The target was a Fis family transcriptional regulator from Corynebacterium: MTRKEAEQTGEPSPAEPREQQPSRVEDLLSATNLLRFESTAPRTLGAKEDAIRAELGISPIRYYQKLNRAIDTPEAMQEFPLLTARLRRKRDSRADRRSGAHSD

The starting design was a 93-residue minibinder: SLERLYQFLAQAIAETLFKLFQSLIQSTRPSKETARRIMEAFLSAFRSLVEGLRKTFVRLEGGPGAAALEASALEIFREIGEEMERQMRKVIQ

Modelled complex:
């Protein structure tokens, strides 16, 4: 099921990993879409991880890595200022606990 | 699910109201007192809109329970209020 076969095949650009137009996959994993997904994700961890795999097609570990980068983009702050601010605060709080500031 | 749709709509309302608040504060640079009155008006608007939304969703067949919707709304309300306070400190001093 390769949607790009209707077009002139996806590998016209040889060395550049980023090929030309934003694909449907790139849209699914864009900063904007990751923030939209985060805003509507199920509240329980198991359900959220299932939704990540089903709706985004990536592992939860990969999702959180991408989300962590997405919240540092200007687009995230422009489109989701509240959610982005909350996620940045959670990241900063988690980093404090990992540095051993009296968290177990 | 209807709970996820509610959460999406409530969050979208909050993000939109915050963007409007942010734009207004940045463009008019009001006094601290006026900015707080503006913030309180925006929070009142959020509460009214989300309460109407909650009442609608509670009445839908198979809709989420009132407690879950209220908890979601309170969490988002706290978030927008805290962030509006931060925006005022950042822009107005």
């Amino acid at each position: 099921m390769t949607r790009k076969e209707a077009e002139q095949t996806g590998e016209p650009s040889p060395a550049e990993p980023r090929e030309q137009q934003p694909s449907r996959v790139e849209d699914l994993l864009s900063a904007t879409n990751l923030l939209r997904f985060e805003s509507t994700a199920p509240r329980t961890l198991g359900a959220k991880e299932d939704a990540i795999r089903a709706e985004l097609g990536i592992s939860p570990i990969r999702y959180y890595q991408k989300l962590n980068r997405a919240i540092d983009t200007p687009e995230a702050m422009q489109e989701f200022p509240l959610l982005t601010a909350r996620l940045r605060r959670k990241r900063d709080s988690r980093a404090d606990r990992r540095s051993g500031a009296h968290s177990d | 699910s209807l709970e996820r749709l509610y959460q999406f709509l409530a969050q979208a309302i909050a993000e939109t109201l915050f963007k409007l608040f942010q734009s207004l504060i940045q463009s008019t640079r009001p006094s601290k007192e006026t900015a707080r009155r503006i913030m309180e008006a925006f929070l009142s608007a959020f509460r009214s809109l989300v309460e109407g939304l909650r009442k609608t969703f509670v009445r839908l067949e198979g809709g989420p329970g009132a407690a879950a919707l209220e908890a979601s709304a309170l969490e988002i309300f706290r978030e927008i209020g805290e962030e509006m306070e931060r925006q005022m400190r950042k822009v107005i001093q």

The site joined a helical patch of the target, around Pro81, Leu82, Arg86 and Arg89, to a second patch around Thr40 and the loop residue Pro42. Binder helix 1 reached across both, while helix 3 lay against target Leu82 and the arginines beyond it. All structures were modeled rather than measured, so every effect on binding should be read as a prediction. Each mutant was made from, and compared with, the running best, initially the starting design.

## Mutant 1: positions 36 and 72

With glutamate in place of Arg36 and aspartate in place of Ser72, the binder was far inferior by the score. Neither original residue, on helices 2 and 3 respectively, had steadily touched the target, and the mutant could not be placed reliably. The contacts therefore offered no explanation, and neither substitution was kept.

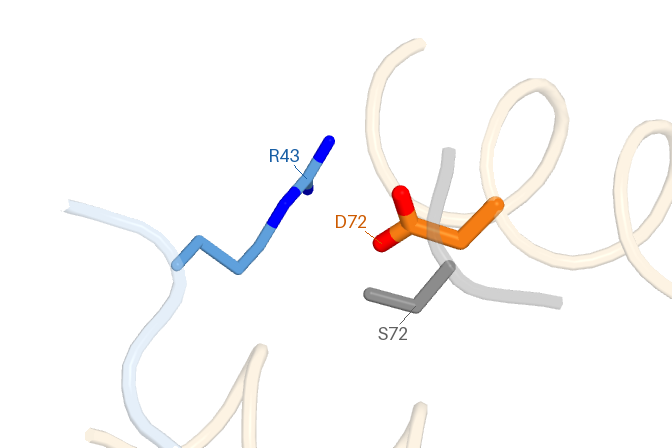
Aspartate (orange) in place of binder Ser72 (gray), with target Arg43 (blue). Only one of the repeated predictions is pictured each time, with dashes for its possible hydrogen bonds; the text goes by what most predictions agree on, which may be fewer bonds.

## Mutant 2: positions 4 and 18

Methionine in place of Arg4 and leucine in place of Phe18, both on helix 1, left the prediction about level. Binder Arg4 had formed a salt bridge with target Glu55, hydrogen-bonded to the Thr40 backbone and rested on Pro42; methionine lay against target Arg43 instead. Leucine preserved the contact with target Pro81 and added Leu82. The binder shifted and formed salt bridges elsewhere, so gains may have offset losses. The starting design remained the running best.

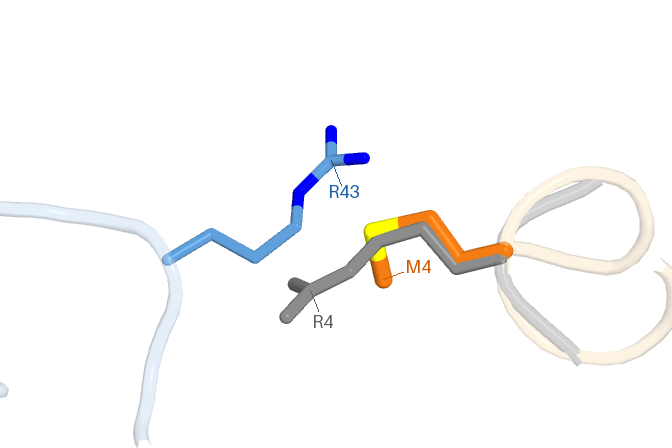
Methionine in place of binder Arg4, with target Arg43 and the old binder overlaid on the new pose.

## Mutant 3: position 22

The mutant with arginine in place of Gln22, on helix 1, was predicted to bind more tightly. Glutamine had made no lasting contact, whereas arginine hydrogen-bonded to the backbone of target Met77 and Gln78 and leaned on Pro81. Its length and its guanidinium group probably suited the backbone carbonyls near the end of that target helix. Arg22 was carried forward.

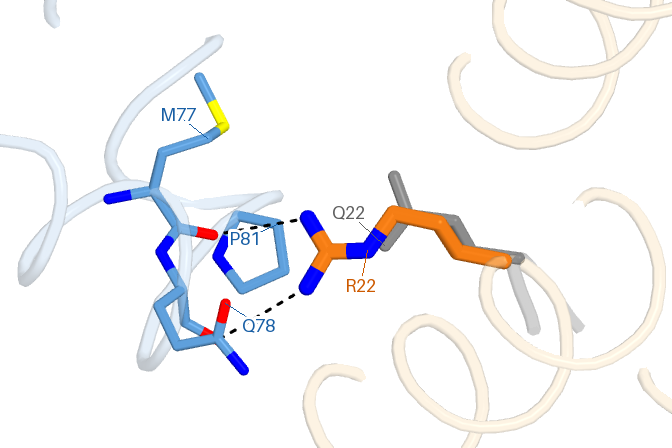
Arginine in place of binder Gln22, with target Met77, Gln78 and Pro81.

## Mutant 4: positions 22 and 67

Lysine in place of Arg22, together with glutamate in place of Ala67, came out far behind in the prediction. Lysine only grazed target Met77 and lacked arginine's backbone hydrogen bonds, while position 67 on helix 3 had no steady contact in either form. This pointed to the lysine, although the pair alone could not establish it. Both substitutions were dropped.

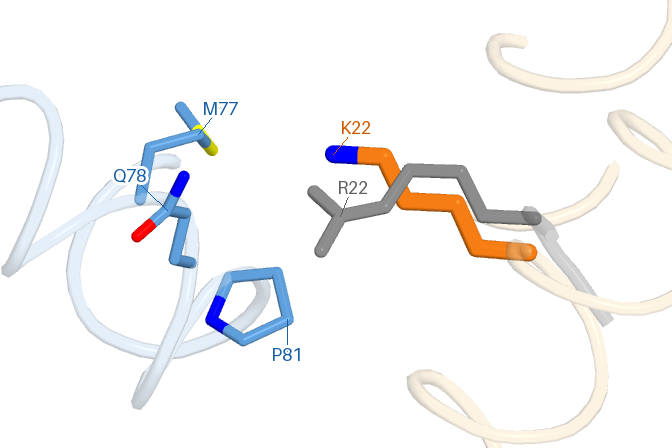
Lysine in place of binder Arg22, with target Met77, Gln78 and Pro81.

## Mutant 5: positions 79 and 80

Serine in place of Glu79 and valine in place of Ile80, on binder helix 3, made the design inferior by the score. The glutamate had formed a salt bridge with target Arg86, but the short, neutral serine merely brushed target Leu82. Valine touched that leucine as isoleucine had, making the lost charge pair the likelier cause. The running best stood.

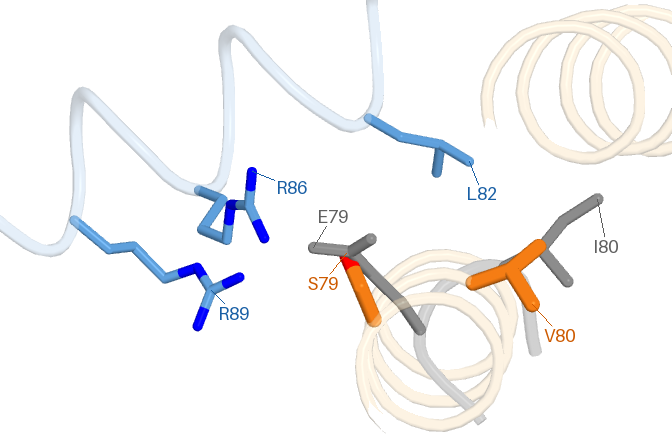
Serine and valine in place of binder Glu79 and Ile80, with target Leu82, Arg86 and Arg89.

## Mutant 6: position 14

With tyrosine in place of Ala14 on helix 1, the binder was predicted to bind more weakly. The ring rested on target Leu82, which alanine had scarcely reached, and binder Gln7 gained backbone hydrogen bonds. However, binder Lys19 lost its salt bridge to target Glu79, Arg22 its bond to target Met77, and Ile80 its contact with target Leu82. The bulky ring may have disturbed its neighbors' fit, and Ala14 was retained.

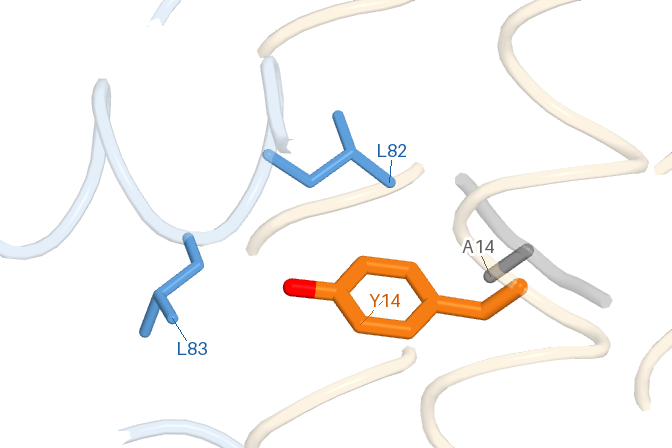
Tyrosine in place of binder Ala14, with target Leu82 and Leu83.

## Mutant 7: position 22

Lysine in place of Arg22, this time alone, was far inferior by the score. The contacts with target Met77, Gln78 and Pro81 disappeared, as did the salt bridge from binder Lys19 to target Glu79. Lysine was thus enough to account for mutant 4. Positive charge alone apparently could not replace the hydrogen-bonding geometry of arginine, which stayed.

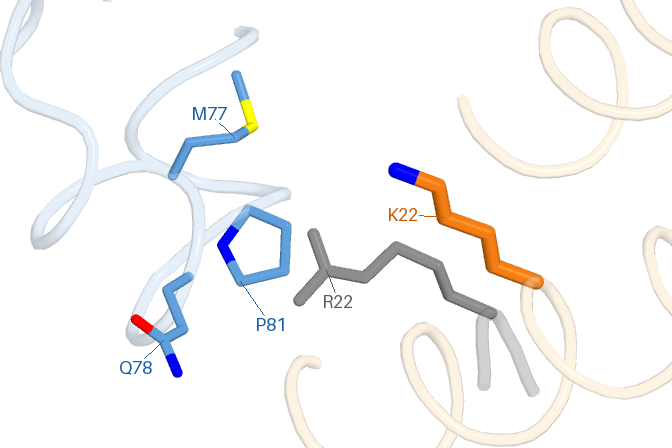
Lysine alone in place of binder Arg22, with target Met77, Gln78 and Pro81.

## Mutant 8: position 80

On its own, valine in place of Ile80 made no appreciable difference to the prediction. Both branched hydrophobic side chains lay against target Leu82, so isoleucine's extra carbon seemed dispensable. By inference, the serine had caused the decline in mutant 5. The running best kept Ile80.

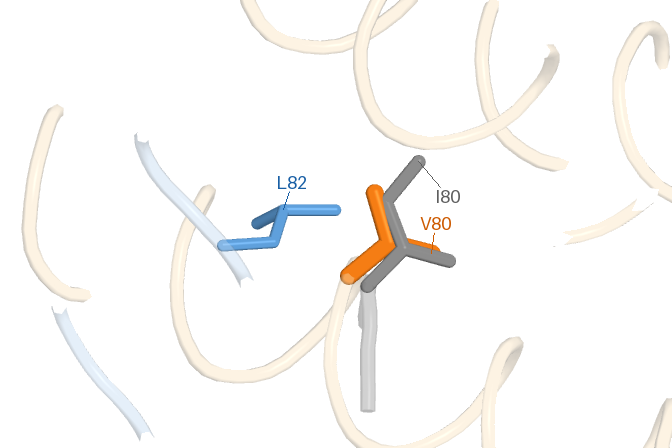
Valine in place of binder Ile80, with target Leu82.

## Mutant 9: positions 79 and 83

A binder carrying histidine in place of Glu79 and proline in place of Glu83 came out behind in the prediction. The glutamates had paired with target Arg86 and Arg89, respectively; histidine only skimmed the former, and proline made no stable contact. Lost salt bridges and a proline-induced distortion of helix 3 were both plausible causes and could not be separated. Neither substitution was adopted.

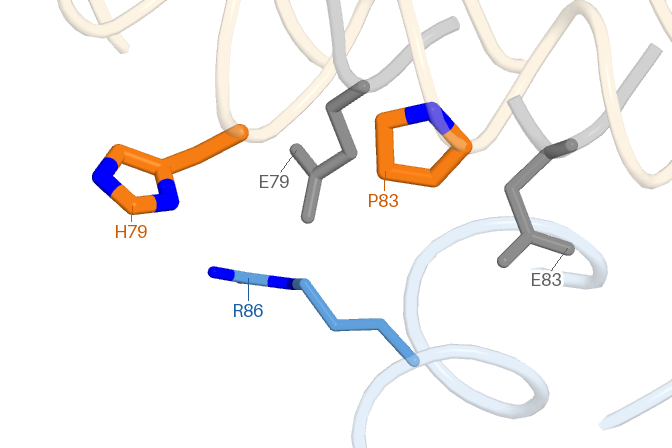
Histidine and proline in place of binder Glu79 and Glu83, with target Arg86 and the old binder overlaid on the new pose.

## Mutant 10: position 15

Leucine in place of Glu15, on helix 1, gave a design predicted to bind far more weakly. Glutamate had nestled against target Phe80 and Leu82 and hydrogen-bonded to the backbone of Leu82 and Leu83. These last residues lay at the start of a helix, where exposed amide groups generally welcome a carboxylate. A leucine side chain cannot accept such bonds, which may explain why no dependable binding arrangement emerged. Glu15 stayed.

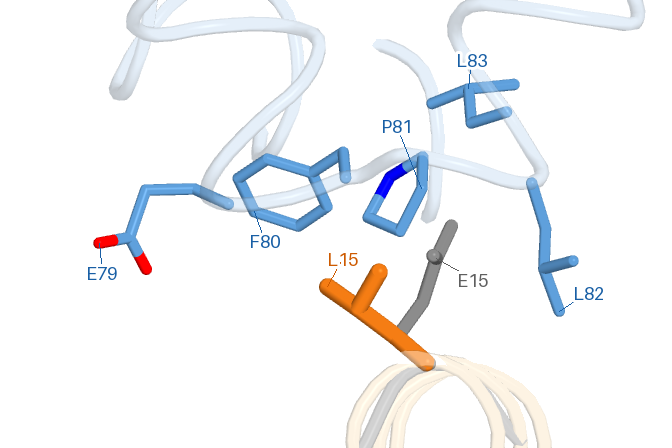
Leucine in place of binder Glu15, overlaid on the earlier pose, with target Glu79 through Leu83.

## Mutant 11: position 80

The mutant with leucine in place of Ile80 was on a par with the running best by the score. It maintained the contact with target Leu82, as valine had, suggesting that this helix 3 position tolerated several aliphatic shapes. The substitution was not carried forward.

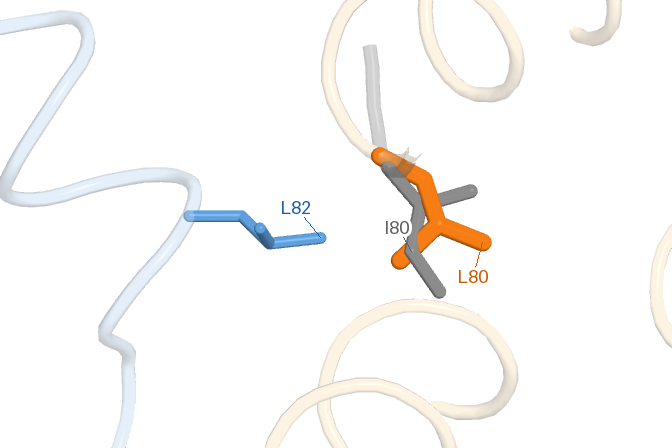
Leucine in place of binder Ile80, with target Leu82.

## Mutant 12: position 15

Tryptophan in place of Glu15 came out far behind in the prediction. Where glutamate had engaged the backbone of target Leu82 and Leu83, the mutant yielded no trustworthy model of the complex. The large indole presumably failed, like leucine, to satisfy those amide groups, and may also have crowded them. It was discarded.

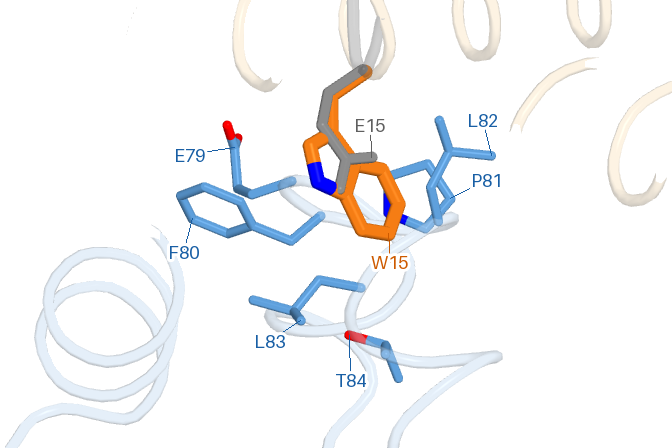
Tryptophan in place of binder Glu15, overlaid on the earlier pose, with target Glu79 through Thr84.

## Mutant 13: positions 68 and 77

With glutamate in place of Ala68 and aspartate in place of Phe77, the binder was far superior by the score. Neither helix 3 position steadily touched the target before or after. Elsewhere, binder Gln7 gained hydrogen bonds to the backbone of target Ser39 and Ala41, and binder Glu3 met target Arg43. The binder also gave up the Lys19 salt bridge, the Arg22 bond to target Met77 and the Ile80 contact.

Added negative charge may have suited the arginine-rich site, or the helices may have settled differently. Yet similar contact changes had accompanied a decline in mutant 6, so they did not fully explain the gain, and neither substitution could be credited alone. Both entered the running best.

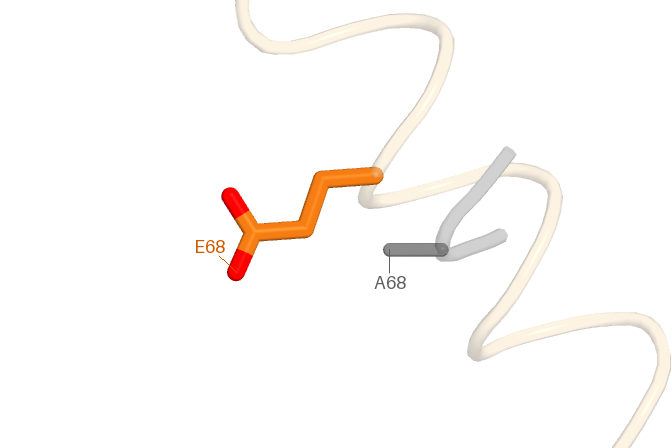
Glutamate in place of binder Ala68, with the old binder overlaid on the new pose and no target residue near enough to draw.

## Mutant 14: positions 79 and 83

Aspartate in place of each of binder Glu79 and Glu83 left predicted binding essentially unchanged. Position 79, by now paired with target Arg43, kept that salt bridge. Asp83 gave up contact with target Leu82 and Ala85 but bridged to Arg86 as well as Arg89. Charge appeared to matter more than length opposite these flexible arginines. The glutamates were retained.

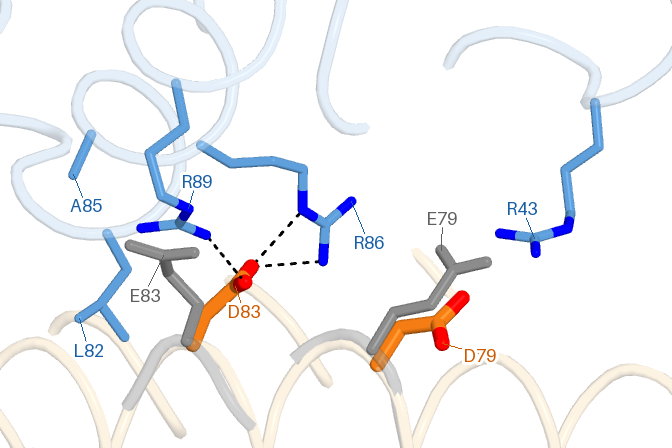
Aspartates in place of binder Glu79 and Glu83, with target Arg43, Leu82, Ala85, Arg86 and Arg89.

## Mutant 15: positions 35 and 61

Glycine in place of Ala35 and alanine in place of Glu61 came out about even in the prediction. Both positions lay on helix 2, without lasting target contacts in either design. Binder Glu83 lost its contact with target Leu82 at little apparent cost, and the running best did not change.

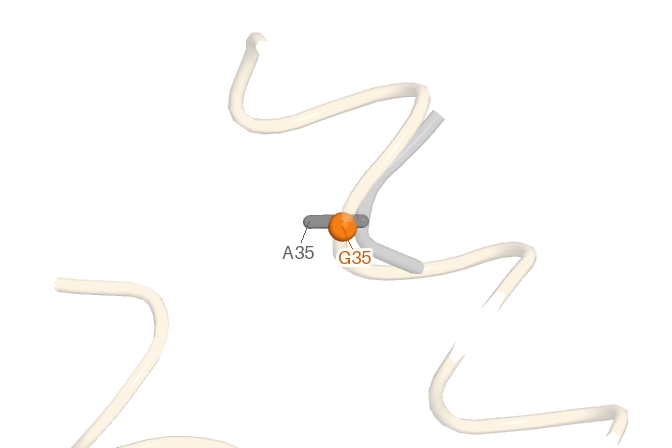
Glycine in place of binder Ala35, with no target residue near enough to draw.

## Mutant 16: position 15

With aspartate in place of Glu15, the design was predicted to bind far more weakly. Aspartate still touched target Phe80 and Leu82 and bonded to the Leu82 backbone, but missed that of Leu83. Binder Gln7 also lost its backbone hydrogen bonds, and Lys19 its packing against target Glu79. The shorter acid probably could not reach this backbone site without displacing helix 1, and it was not kept.

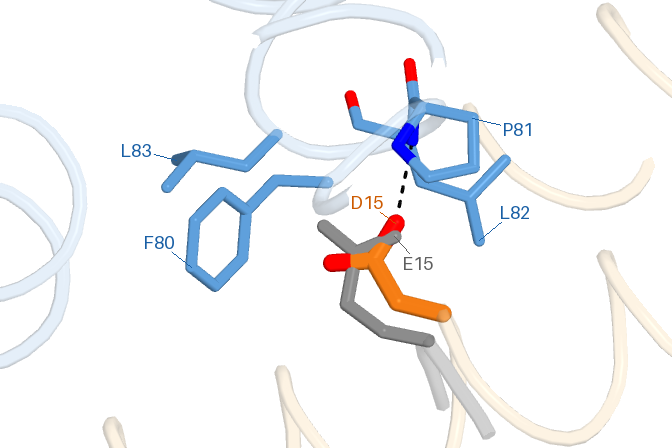
Aspartate in place of binder Glu15, with target Phe80 through Leu83.

## Mutant 17: positions 7 and 14

Threonine in place of Gln7, combined with glutamate in place of Ala14, was far inferior by the score. Glutamine had hydrogen-bonded to target Arg43 and the backbone of Ser39 and Ala41, whereas the shorter threonine hardly reached Ser39. Binder Glu14 met target Leu82 and paired with target Arg86, while target Arg43 switched its salt bridge from binder Glu79 to Glu3. Either the lost glutamine bonds or added bulk at position 14 could have been responsible. Both substitutions were set aside.

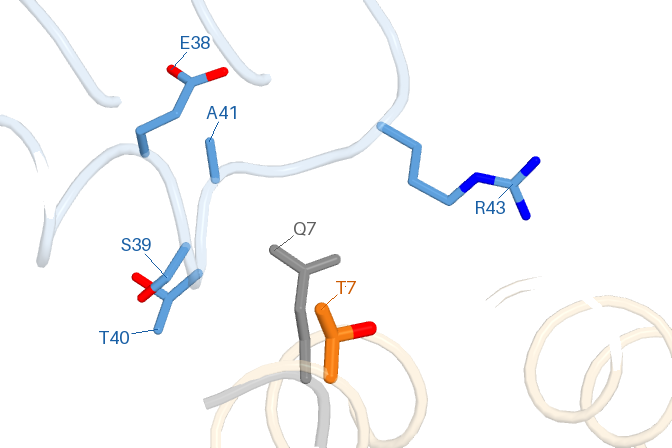
Threonine in place of binder Gln7, with target Glu38, Ser39, Thr40, Ala41 and Arg43.

## The resulting design

Mutant 13 was the overall best, far ahead of the starting design in the prediction and with a confidently modeled interface. It carried arginine in place of Gln22, glutamate in place of Ala68 and aspartate in place of Phe77.

Its sequence was: SLERLYQFLAQAIAETLFKLFRSLIQSTRPSKETARRIMEAFLSAFRSLVEGLRKTFVRLEGGPGAAELEASALEIDREIGEEMERQMRKVIQ

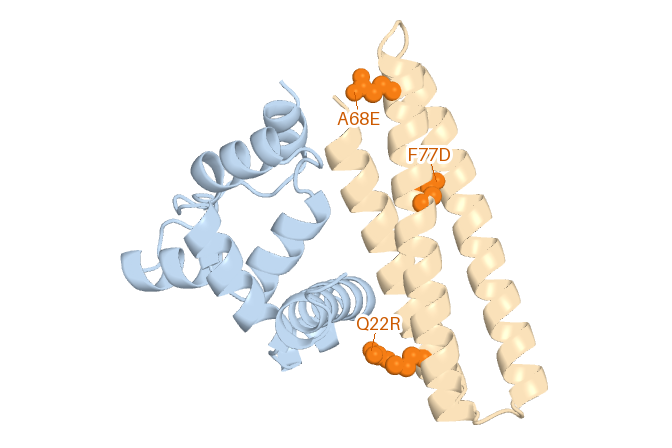
The final complex, with the target pale blue, the binder pale orange and side chains differing from the start as orange spheres.

Above all, the predictions favored glutamate at binder position 15, apparently for the charge and reach to engage the backbone of target Leu82 and Leu83; leucine, tryptophan and even aspartate fell far behind. Arginine was preferred to glutamine or lysine at position 22, although it was not among the final model's steady contacts. In that model, binder Arg4 and Gln7 held the target stretch from Ser39 to Arg43, and binder Phe18 and Lys19 covered target Pro81. Position 14 fared best as a small alanine.

On helix 3, the predictions favored acids of either length at 79 and 83, facing target arginines, and the acidic pair at 68 and 77, while accepting isoleucine, valine or leucine at 80. They argued against stripping charge from 79 and 83, adding bulk at 14, or shortening the polar side chains that reached the target's backbone.